# Nanobody variants against a SocA-like Panacea domain

The target is an antitoxin SocA-like Panacea domain-containing protein from Campylobacterales.

Target sequence: MEAMEIAKYFLFLARNREAGNTISNLKIQKMLYYAQGYSLCLFEKPLFSDRIEAWKHGPVVKTIYKQFKKYGLDSISFDELSNFNTDSIANNKEIQELLVFIFNKYGSMSA

Starting nanobody, numbered sequentially along the chain: DVQLVESGGGLVQPGGSLRLSCAASESISGIRLLAWYRQGPGEQRELVAVISTRGNTVYADSVKGRFTISRDNAKNMVYLLMSNLRPEDTAVYYCNRLAGEPWGQGTQVTVSS

A model of the two together, with the target as the first chain:
């Protein structure tokens, strides 16, 4: 699975919450980091194949940074979900459940 | 919806041990991720431990090395063995799917001298 698909699923979860929930590039990176860690521990395999790099402000998936750096520290636009299809995640209940847990635990925290 | 009922809580002295049980109304063999959470007075509910179908586990840092989660799919049970209990472990303990609702009544664990 690719990190961009997971990242957009987190953005999808943020959109489906009540108004006022927003998500930044930094928060997406944090959630990707934890999701990968949980998958390695619980499923004995990576959730996504993209590498996580150690940068000054924490772990970063480069392709995600490149896509969302245009927002700086601000919230990512939900327009990024244009043509996004949730089926591959929605049809894999264990992955979906993990992502919902990560989002609920870390999605409301300050980045 | 599967119902999960917690039991086994009680009053215990610091350093003591307690085993919590979680009985499911239906088979848990199809539930990939089962978890124990806890909620202390005035606190938000927090993850304590999670166990996969294959028996892989993740623990909160505060309980590592002291608590053990297990599951018995044949008996439809989830367990939490708690050792070397501390006053800060005092909470209502809940069993659920990792990202599930609704929550049951929970079972009170009180660690007090």

Every structure and every effect on binding here is a computer prediction, with nothing measured.

## A99P

Is A99P a neutral change for binding?

Result: No, it is predicted to be detrimental.

The binder's Ala99, in CDR3, rests against Glu97, Val100 and Phe101 on a target helix. Proline keeps only Glu97, and the neighboring binder Leu98 loses touch with the target's own Leu98. The rigid ring may bend the loop away from this hydrophobic surface. The starting design remains the template, the best so far and the basis for the next variant.

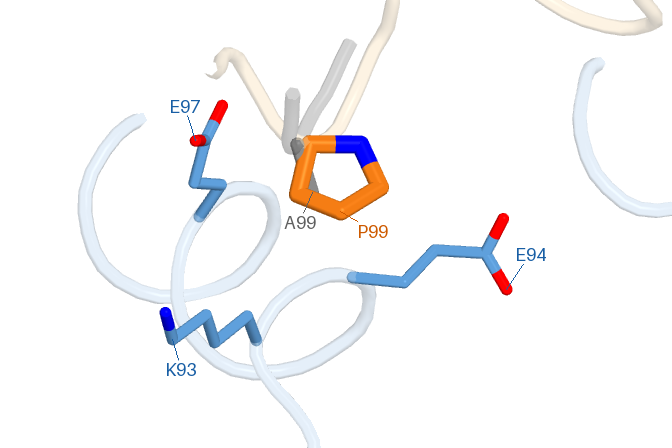
A99P near target Lys93, Glu94 and Glu97, with the old binder laid onto the new pose, the old side chain in gray, the new one in orange and target residues in blue. The close-ups each come from a single predicted structure, whose polar contacts are dashed; the discussion ignores those that don't recur across predictions.

## R32E/N56T/A99Y

Would R32E/N56T/A99Y tighten or loosen the grip on the target?

Result: Loosen it greatly, the prediction says.

In the template, CDR1's Arg32 forms a salt bridge with target Glu94, and CDR2's Asn56 hydrogen-bonds to the backbone of target Leu42. The variant cannot be placed reliably, so its contacts are unknown. Charge reversal beside Glu94, a shorter residue at 56 and a bulky ring at 99 could each contribute.

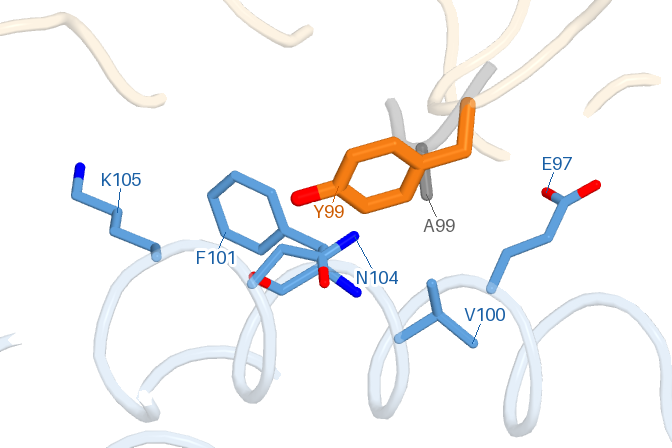
A99Y with target Glu97, Val100, Phe101, Asn104 and Lys105.

## T57L/R97F/L98K

If the binder carried T57L/R97F/L98K, would binding get stronger?

Result: No, it is expected to weaken.

In CDR3, Phe97 gives up arginine's salt bridge to target Glu97. Lys98 trades leucine's contacts with target Glu97, Leu98 and Phe101 for a backbone hydrogen bond to Asn104. CDR2 position 57 only grazes target Leu42 either way. The binder shifts, losing the Arg32 salt bridge and the Asn56 hydrogen bond, which suggests that the CDR3 changes remove an anchor.

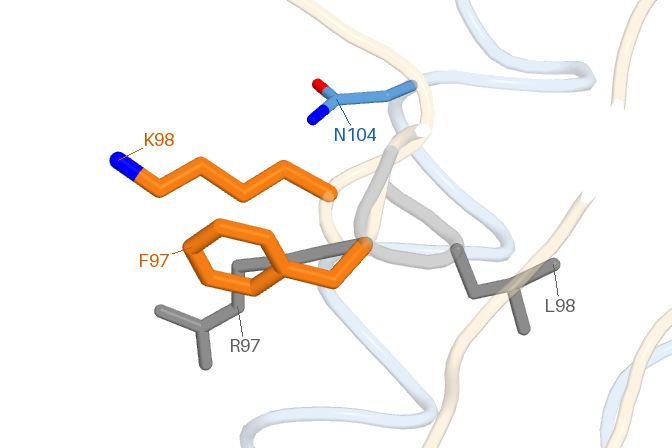
L98K and R97F with target Asn104, the old binder laid onto the new pose.

## R32F/A99D

Does R32F/A99D make the association less stable?

Result: Yes, the modelled association is much less stable.

The binder's Phe32 lies against target Lys93 and Glu94 but cannot replace the salt bridge. Asp99 merely brushes target Val100, where alanine touched Glu97, Val100 and Phe101, and the two Leu98 residues part. Both CDR1 and CDR3 seem to give up useful interactions for little return.

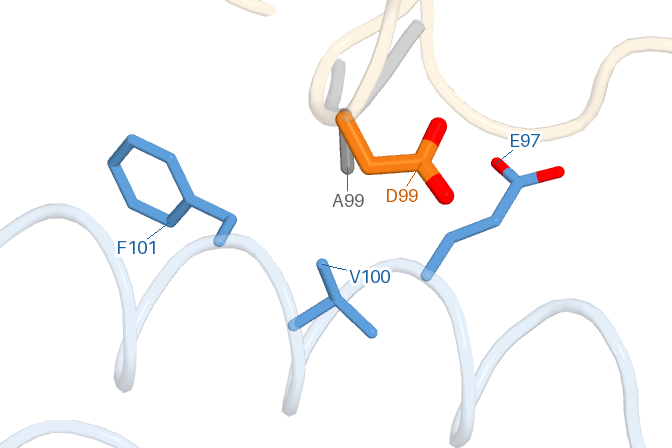
A99D with target Glu97, Val100 and Phe101.

## R32F/L33Y/A99D

After R32F/L33Y/A99D, does the binder hold the target more or less tightly?

Result: More tightly, by prediction. This becomes the template.

Only L33Y, in CDR1, separates this variant from the previous one, so it accounts for the turnaround. Leucine touched target Leu42 and Phe43. Tyrosine keeps both, reaches Glu94, Glu97 and Leu98, and hydrogen-bonds to the Glu94 backbone. Its longer, polar-tipped ring appears to bridge two helical stretches of the target.

The binder's Phe32 again meets Lys93 and Glu94, while Asp99 now touches target Phe101 and hydrogen-bonds to Asn104. These gains apparently outweigh the contacts lost between binder Val50 and target Leu42, and between the two Leu98 residues.

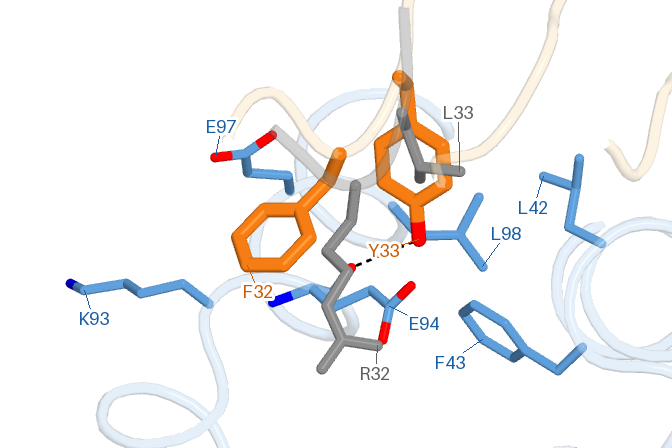
L33Y and R32F with target Leu42, Phe43, Lys93, Glu94, Glu97 and Leu98.

## F32Y/L98K/D99Y

Should F32Y/L98K/D99Y bind worse than the template?

Result: Yes, far worse in the prediction.

No dependable binding arrangement emerges. The changes add a hydroxyl to the ring beside target Lys93 and Glu94, put a charge where leucine met target Phe101, and remove the aspartate that bonded to Asn104. Lysine seems a poor partner for that aromatic surface, but the blame cannot be assigned.

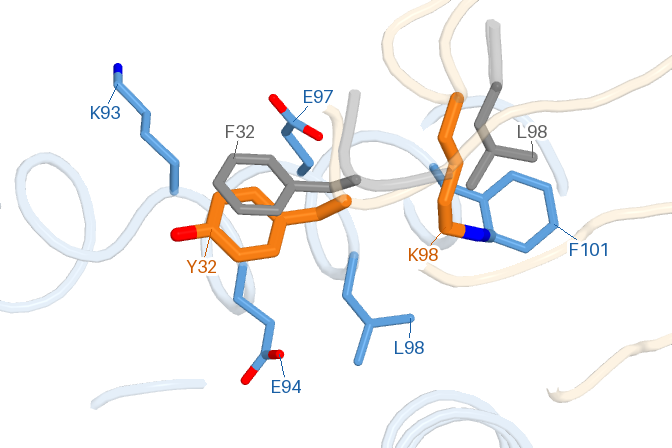
F32Y and L98K with target Lys93, Glu94, Glu97, Leu98 and Phe101.

## T57A

Is T57A neutral as far as binding goes?

Result: No, it is computed to be beneficial, and it joins the template.

Threonine and alanine alike only skim target Cys41 and Leu42. The difference appears elsewhere in CDR2, where Ser52 now contacts Leu42 and hydrogen-bonds to its backbone. A smaller, unbranched residue may let the loop settle better, even though binder Arg54 comes close to the like-charged target Lys45.

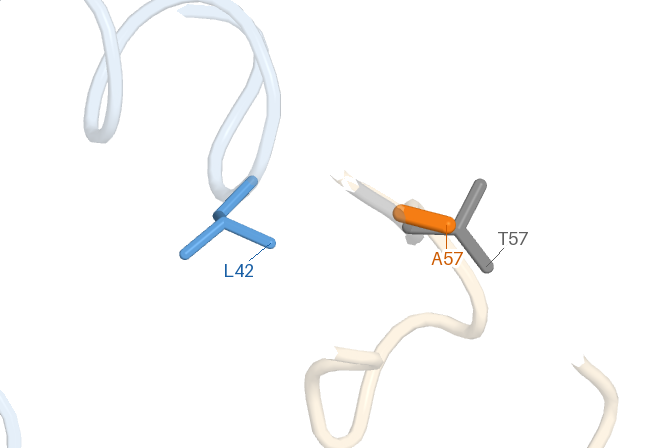
T57A with target Leu42.

## V50I/S52N

Would V50I/S52N tighten or loosen the grip?

Result: Tighten it, according to the model. Both changes enter the template.

In CDR2, Val50 hardly reached target Leu42, whereas the longer Ile50 nestles against the target's Tyr38 and Phe101 rings. Asn52 preserves serine's contact and backbone hydrogen bond with Leu42, and binder Arg54 no longer sits near target Lys45. Better hydrophobic contact and less repulsion are both plausible, and neither change can take the credit alone.

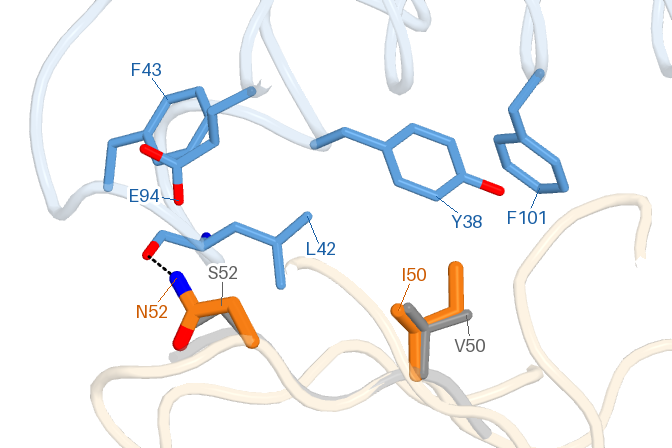
S52N and V50I with target Tyr38, Leu42, Phe43, Glu94 and Phe101.

## F32Y/T53E/N56D

Would carrying F32Y/T53E/N56D strengthen binding?

Result: No, predicted binding weakens sharply.

The model finds no convincing placement. In the template's CDR2, Thr53 is at the edge of target Glu94, and Asn56 touches Glu44 while bonding to the Leu42 backbone. Making both acidic probably invites repulsion, and aspartate lacks asparagine's hydrogen-bond donor. The part played by Tyr32 is unresolved.

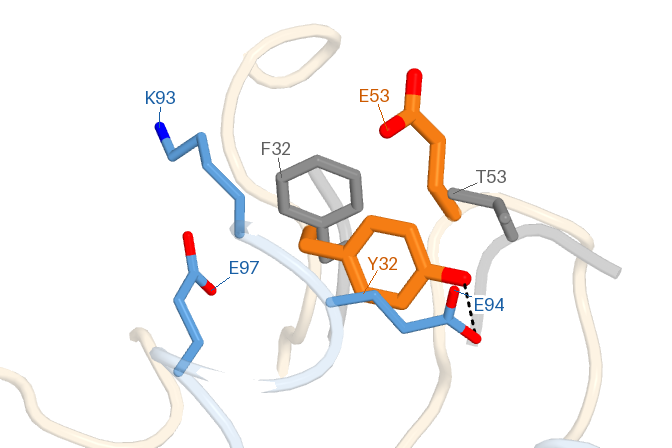
F32Y and T53E with target Lys93, Glu94 and Glu97.

## R54K/N56K/L98I

Does R54K/N56K/L98I destabilize the complex?

Result: No, computed stability is about the same, and the template stays.

The binder's Lys56 exchanges the hydrogen bond to target Leu42 for a salt bridge with Glu44, in a target loop, which may be an even trade. Ile98 touches target Phe101 as leucine did, although framework Leu47 loses that ring. Lys54 makes no lasting contact, but arginine only brushed target Phe43.

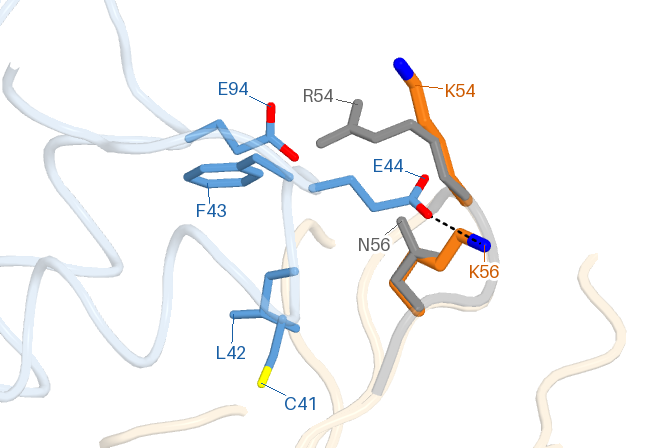
N56K and R54K with target Cys41, Leu42, Phe43, Glu44 and Glu94.

## N56R/L98W

With N56R/L98W, is the target bound more or less tightly?

Result: Much less tightly, the prediction suggests.

Locally, both changes look attractive. Arg56 forms a salt bridge with target Glu44 and moves its hydrogen bond to the Cys41 backbone, while Trp98 touches target Leu98 as well as Phe101. Elsewhere, however, binder Tyr33 loses target Leu98, Ile50 loses Tyr38 and Asp99 loses Phe101. The larger side chains may disturb the surrounding fit.

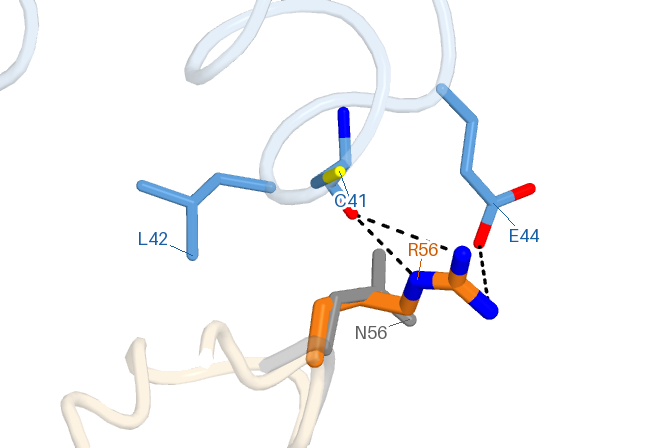
N56R with target Cys41, Leu42 and Glu44.

## R54E

Is R54E likely to bind worse than the template?

Result: No, it is expected to bind about as well. The template is unchanged.

The binder's Arg54 formed a salt bridge with target Glu44 in the starting design, but in this template it only skims Phe43. Glutamate finds no stable partner. Tolerance of a charge reversal suggests that this CDR2 position now lies outside the working interface.

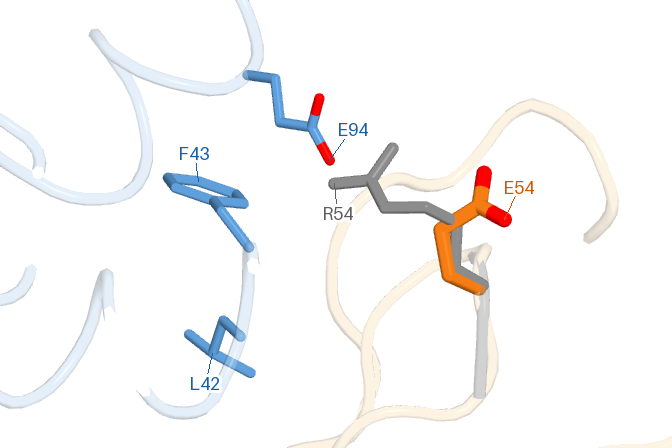
R54E with target Leu42, Phe43 and Glu94.

## Y33N/N52Y/L98R

Is Y33N/N52Y/L98R a neutral set of changes?

Result: No, it is predicted to be severely detrimental.

The complex is too uncertain for its contacts to be read. Asn33 is probably too short to span target Leu42 and the Glu94 helix as tyrosine does. Tyr52 puts a large ring where asparagine bonded to the Leu42 backbone, and Arg98 replaces a hydrophobic partner of target Phe101 with a charged one. Any of these could hurt.

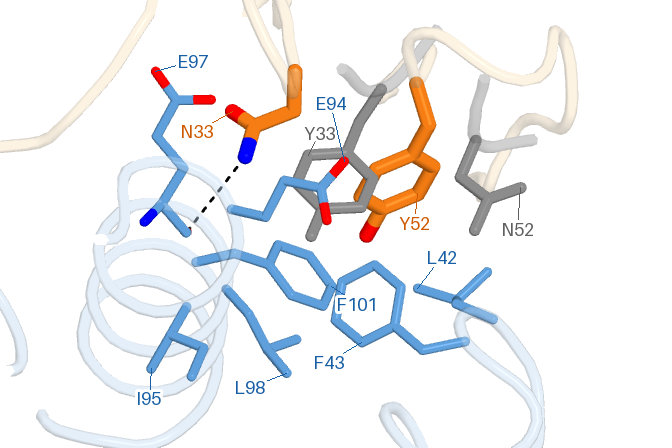
Y33N and N52Y with target Leu42, Phe43, Glu94, Ile95, Glu97, Leu98 and Phe101.

## D99N

Does D99N tighten or loosen the hold on the target?

Result: Probably neither, by prediction, so the template keeps Asp99.

Aspartate touches target Phe101 and hydrogen-bonds to Asn104. Asparagine bonds instead to the backbones of target Glu97 and Phe101, and lies against Val100 and Phe101. The negative charge seems dispensable when a similarly sized polar group can find other partners.

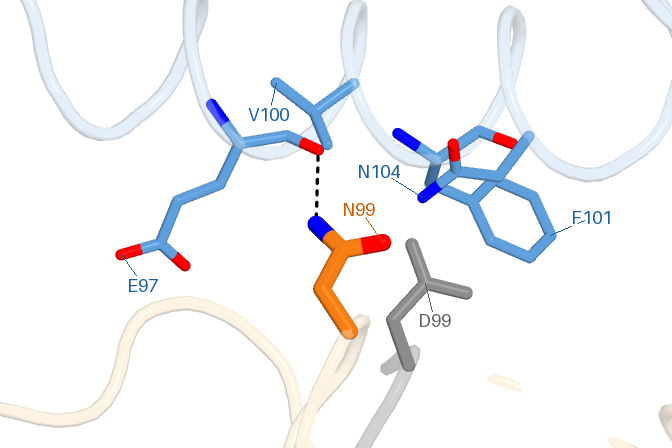
D99N with target Glu97, Val100, Phe101 and Asn104.

## I50V/D99N

If the binder had I50V/D99N, would it bind more strongly?

Result: No, modelled binding stays about the same, and neither change is kept.

The binder's Asn99 repeats its previous contacts. Val50 loses target Phe101 and only grazes Tyr38 and Leu42, yet at no clear cost. Isoleucine's extra reach therefore looks inessential, which cautions against crediting it with the earlier V50I/S52N gain.

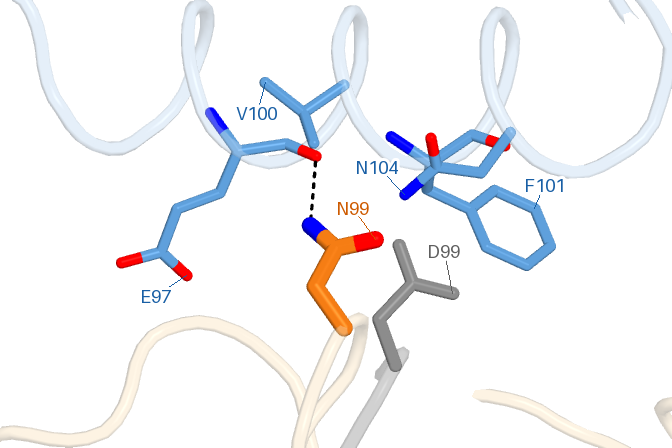
D99N in the double variant, with target Glu97, Val100, Phe101 and Asn104.

## F32L/N56E/A57W

Does F32L/N56E/A57W make the association less stable?

Result: Yes, it is computed to be less stable.

The binder's Glu56 loses the hydrogen bond to target Leu42 and sits close to Glu44, a likely source of repulsion. Trp57 still only skims target Cys41 and Leu42 despite its size. Leu32 adds target Glu97 to its contacts and Arg54 gains a bond to the Leu42 backbone, but Tyr33 slips off target Leu98.

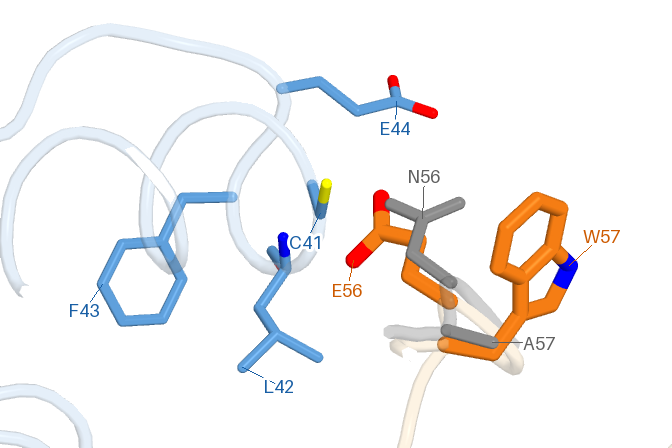
N56E and A57W with target Cys41, Leu42, Phe43 and Glu44.

## T53H/N56W

After T53H/N56W, is binding tighter or looser?

Result: Looser, the model suggests.

The binder's His53 makes fuller contact with target Glu94 than threonine did. Trp56 stays against target Leu42 and Glu44, but loses the backbone hydrogen bond without the salt bridge that lysine offered in exchange. That loss, along with Tyr33 again leaving target Leu98, may explain the decline.

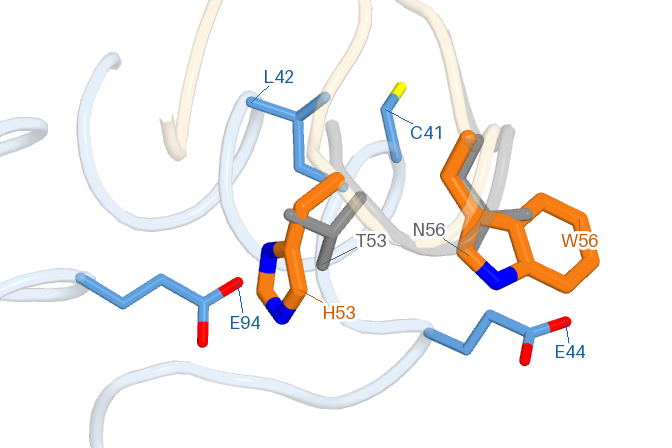
N56W and T53H with target Cys41, Leu42, Glu44 and Glu94.

## I50T/L98W

Should I50T/L98W be expected to bind worse than the template?

Result: No, about the same in the prediction, so the template stands.

The binder's Thr50 withdraws from target Tyr38 and Phe101, while Trp98 spreads across target Tyr38, Leu42, Leu98 and Phe101. Asp99 shifts its contact from Phe101 to Asn104. Tryptophan may be filling space vacated at position 50. That could explain why it fares better here than with Ile50 and Arg56, though the difference at 56 may also matter.

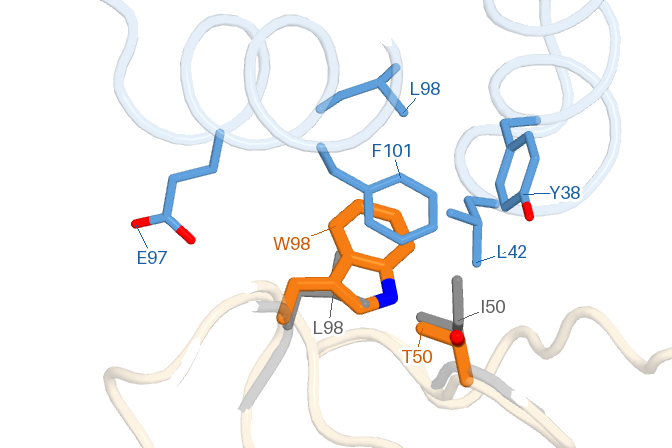
L98W and I50T with target Tyr38, Leu42, Glu97, Leu98 and Phe101.

## F32L/Y33G/L98Y

Does F32L/Y33G/L98Y leave binding unaffected?

Result: No, the predicted effect is strongly detrimental.

No trustworthy bound arrangement is found. Glycine removes the binder's Tyr33 ring and its bond to the target Glu94 backbone, making it the natural suspect given what L33Y did. Leu32 beside target Lys93 and Tyr98 beside Phe101 may also contribute.

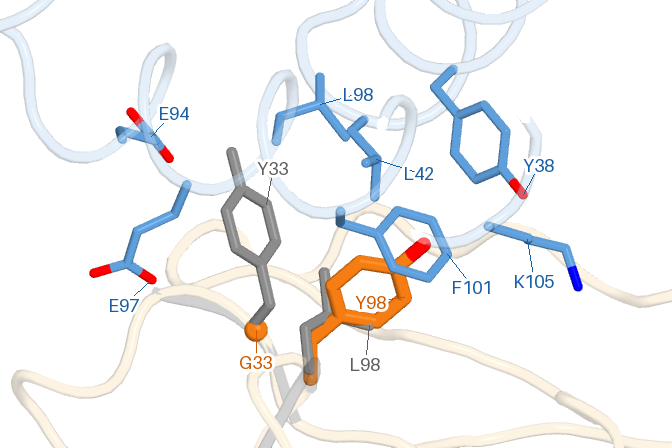
L98Y and Y33G with target Tyr38, Leu42, Glu94, Glu97, Leu98, Phe101 and Lys105, the variant laid onto the earlier design's pose.

## What this target wants from a binder

The best design overall carries R32F/L33Y/V50I/S52N/T57A/A99D. It is predicted to bind far better than the starting nanobody, with a confidently modelled interface.

Final sequence: DVQLVESGGGLVQPGGSLRLSCAASESISGIFYLAWYRQGPGEQRELVAIINTRGNAVYADSVKGRFTISRDNAKNMVYLLMSNLRPEDTAVYYCNRLDGEPWGQGTQVTVSS

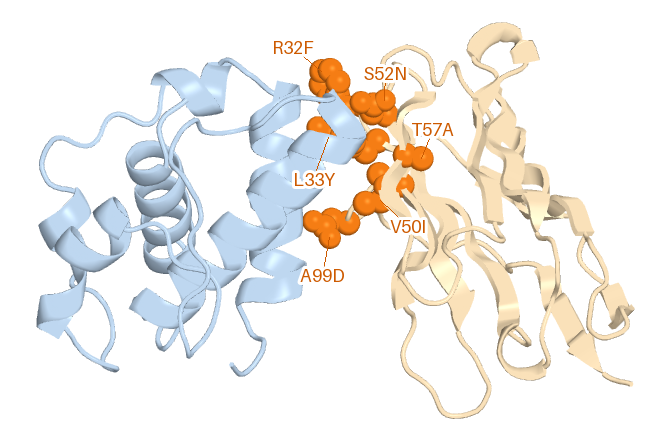
The whole final complex, with the target in pale blue, the binder in pale orange and the side chains that differ from the start as orange spheres.

Most clearly, the predictions favor tyrosine at binder position 33, spanning target Leu42 and the helix bearing Glu94, Glu97 and Leu98. Phe32 lies alongside on target Lys93 and Glu94, though its own benefit is never isolated.

Around target Tyr38, Leu42 and Phe101, they favor hydrophobic cover from binder Leu47, Ile50, Val58 and Leu98. Position 50 has some latitude, and 98 accepts isoleucine or tryptophan in some combinations. At 99, aspartate and asparagine serve about equally.

In CDR2, they favor Asn52 and Asn56 bonding to the target Leu42 backbone, with a small alanine at 57. Lysine at 56 can be tolerated, and charge at 54 matters little.

They disfavor proline at 99 as tested in the starting design. On the weaker evidence of combined changes, they also argue against shrinking Tyr33, placing a positive charge at 98 or tyrosine at 99, and putting acids at 56 beside target Glu44.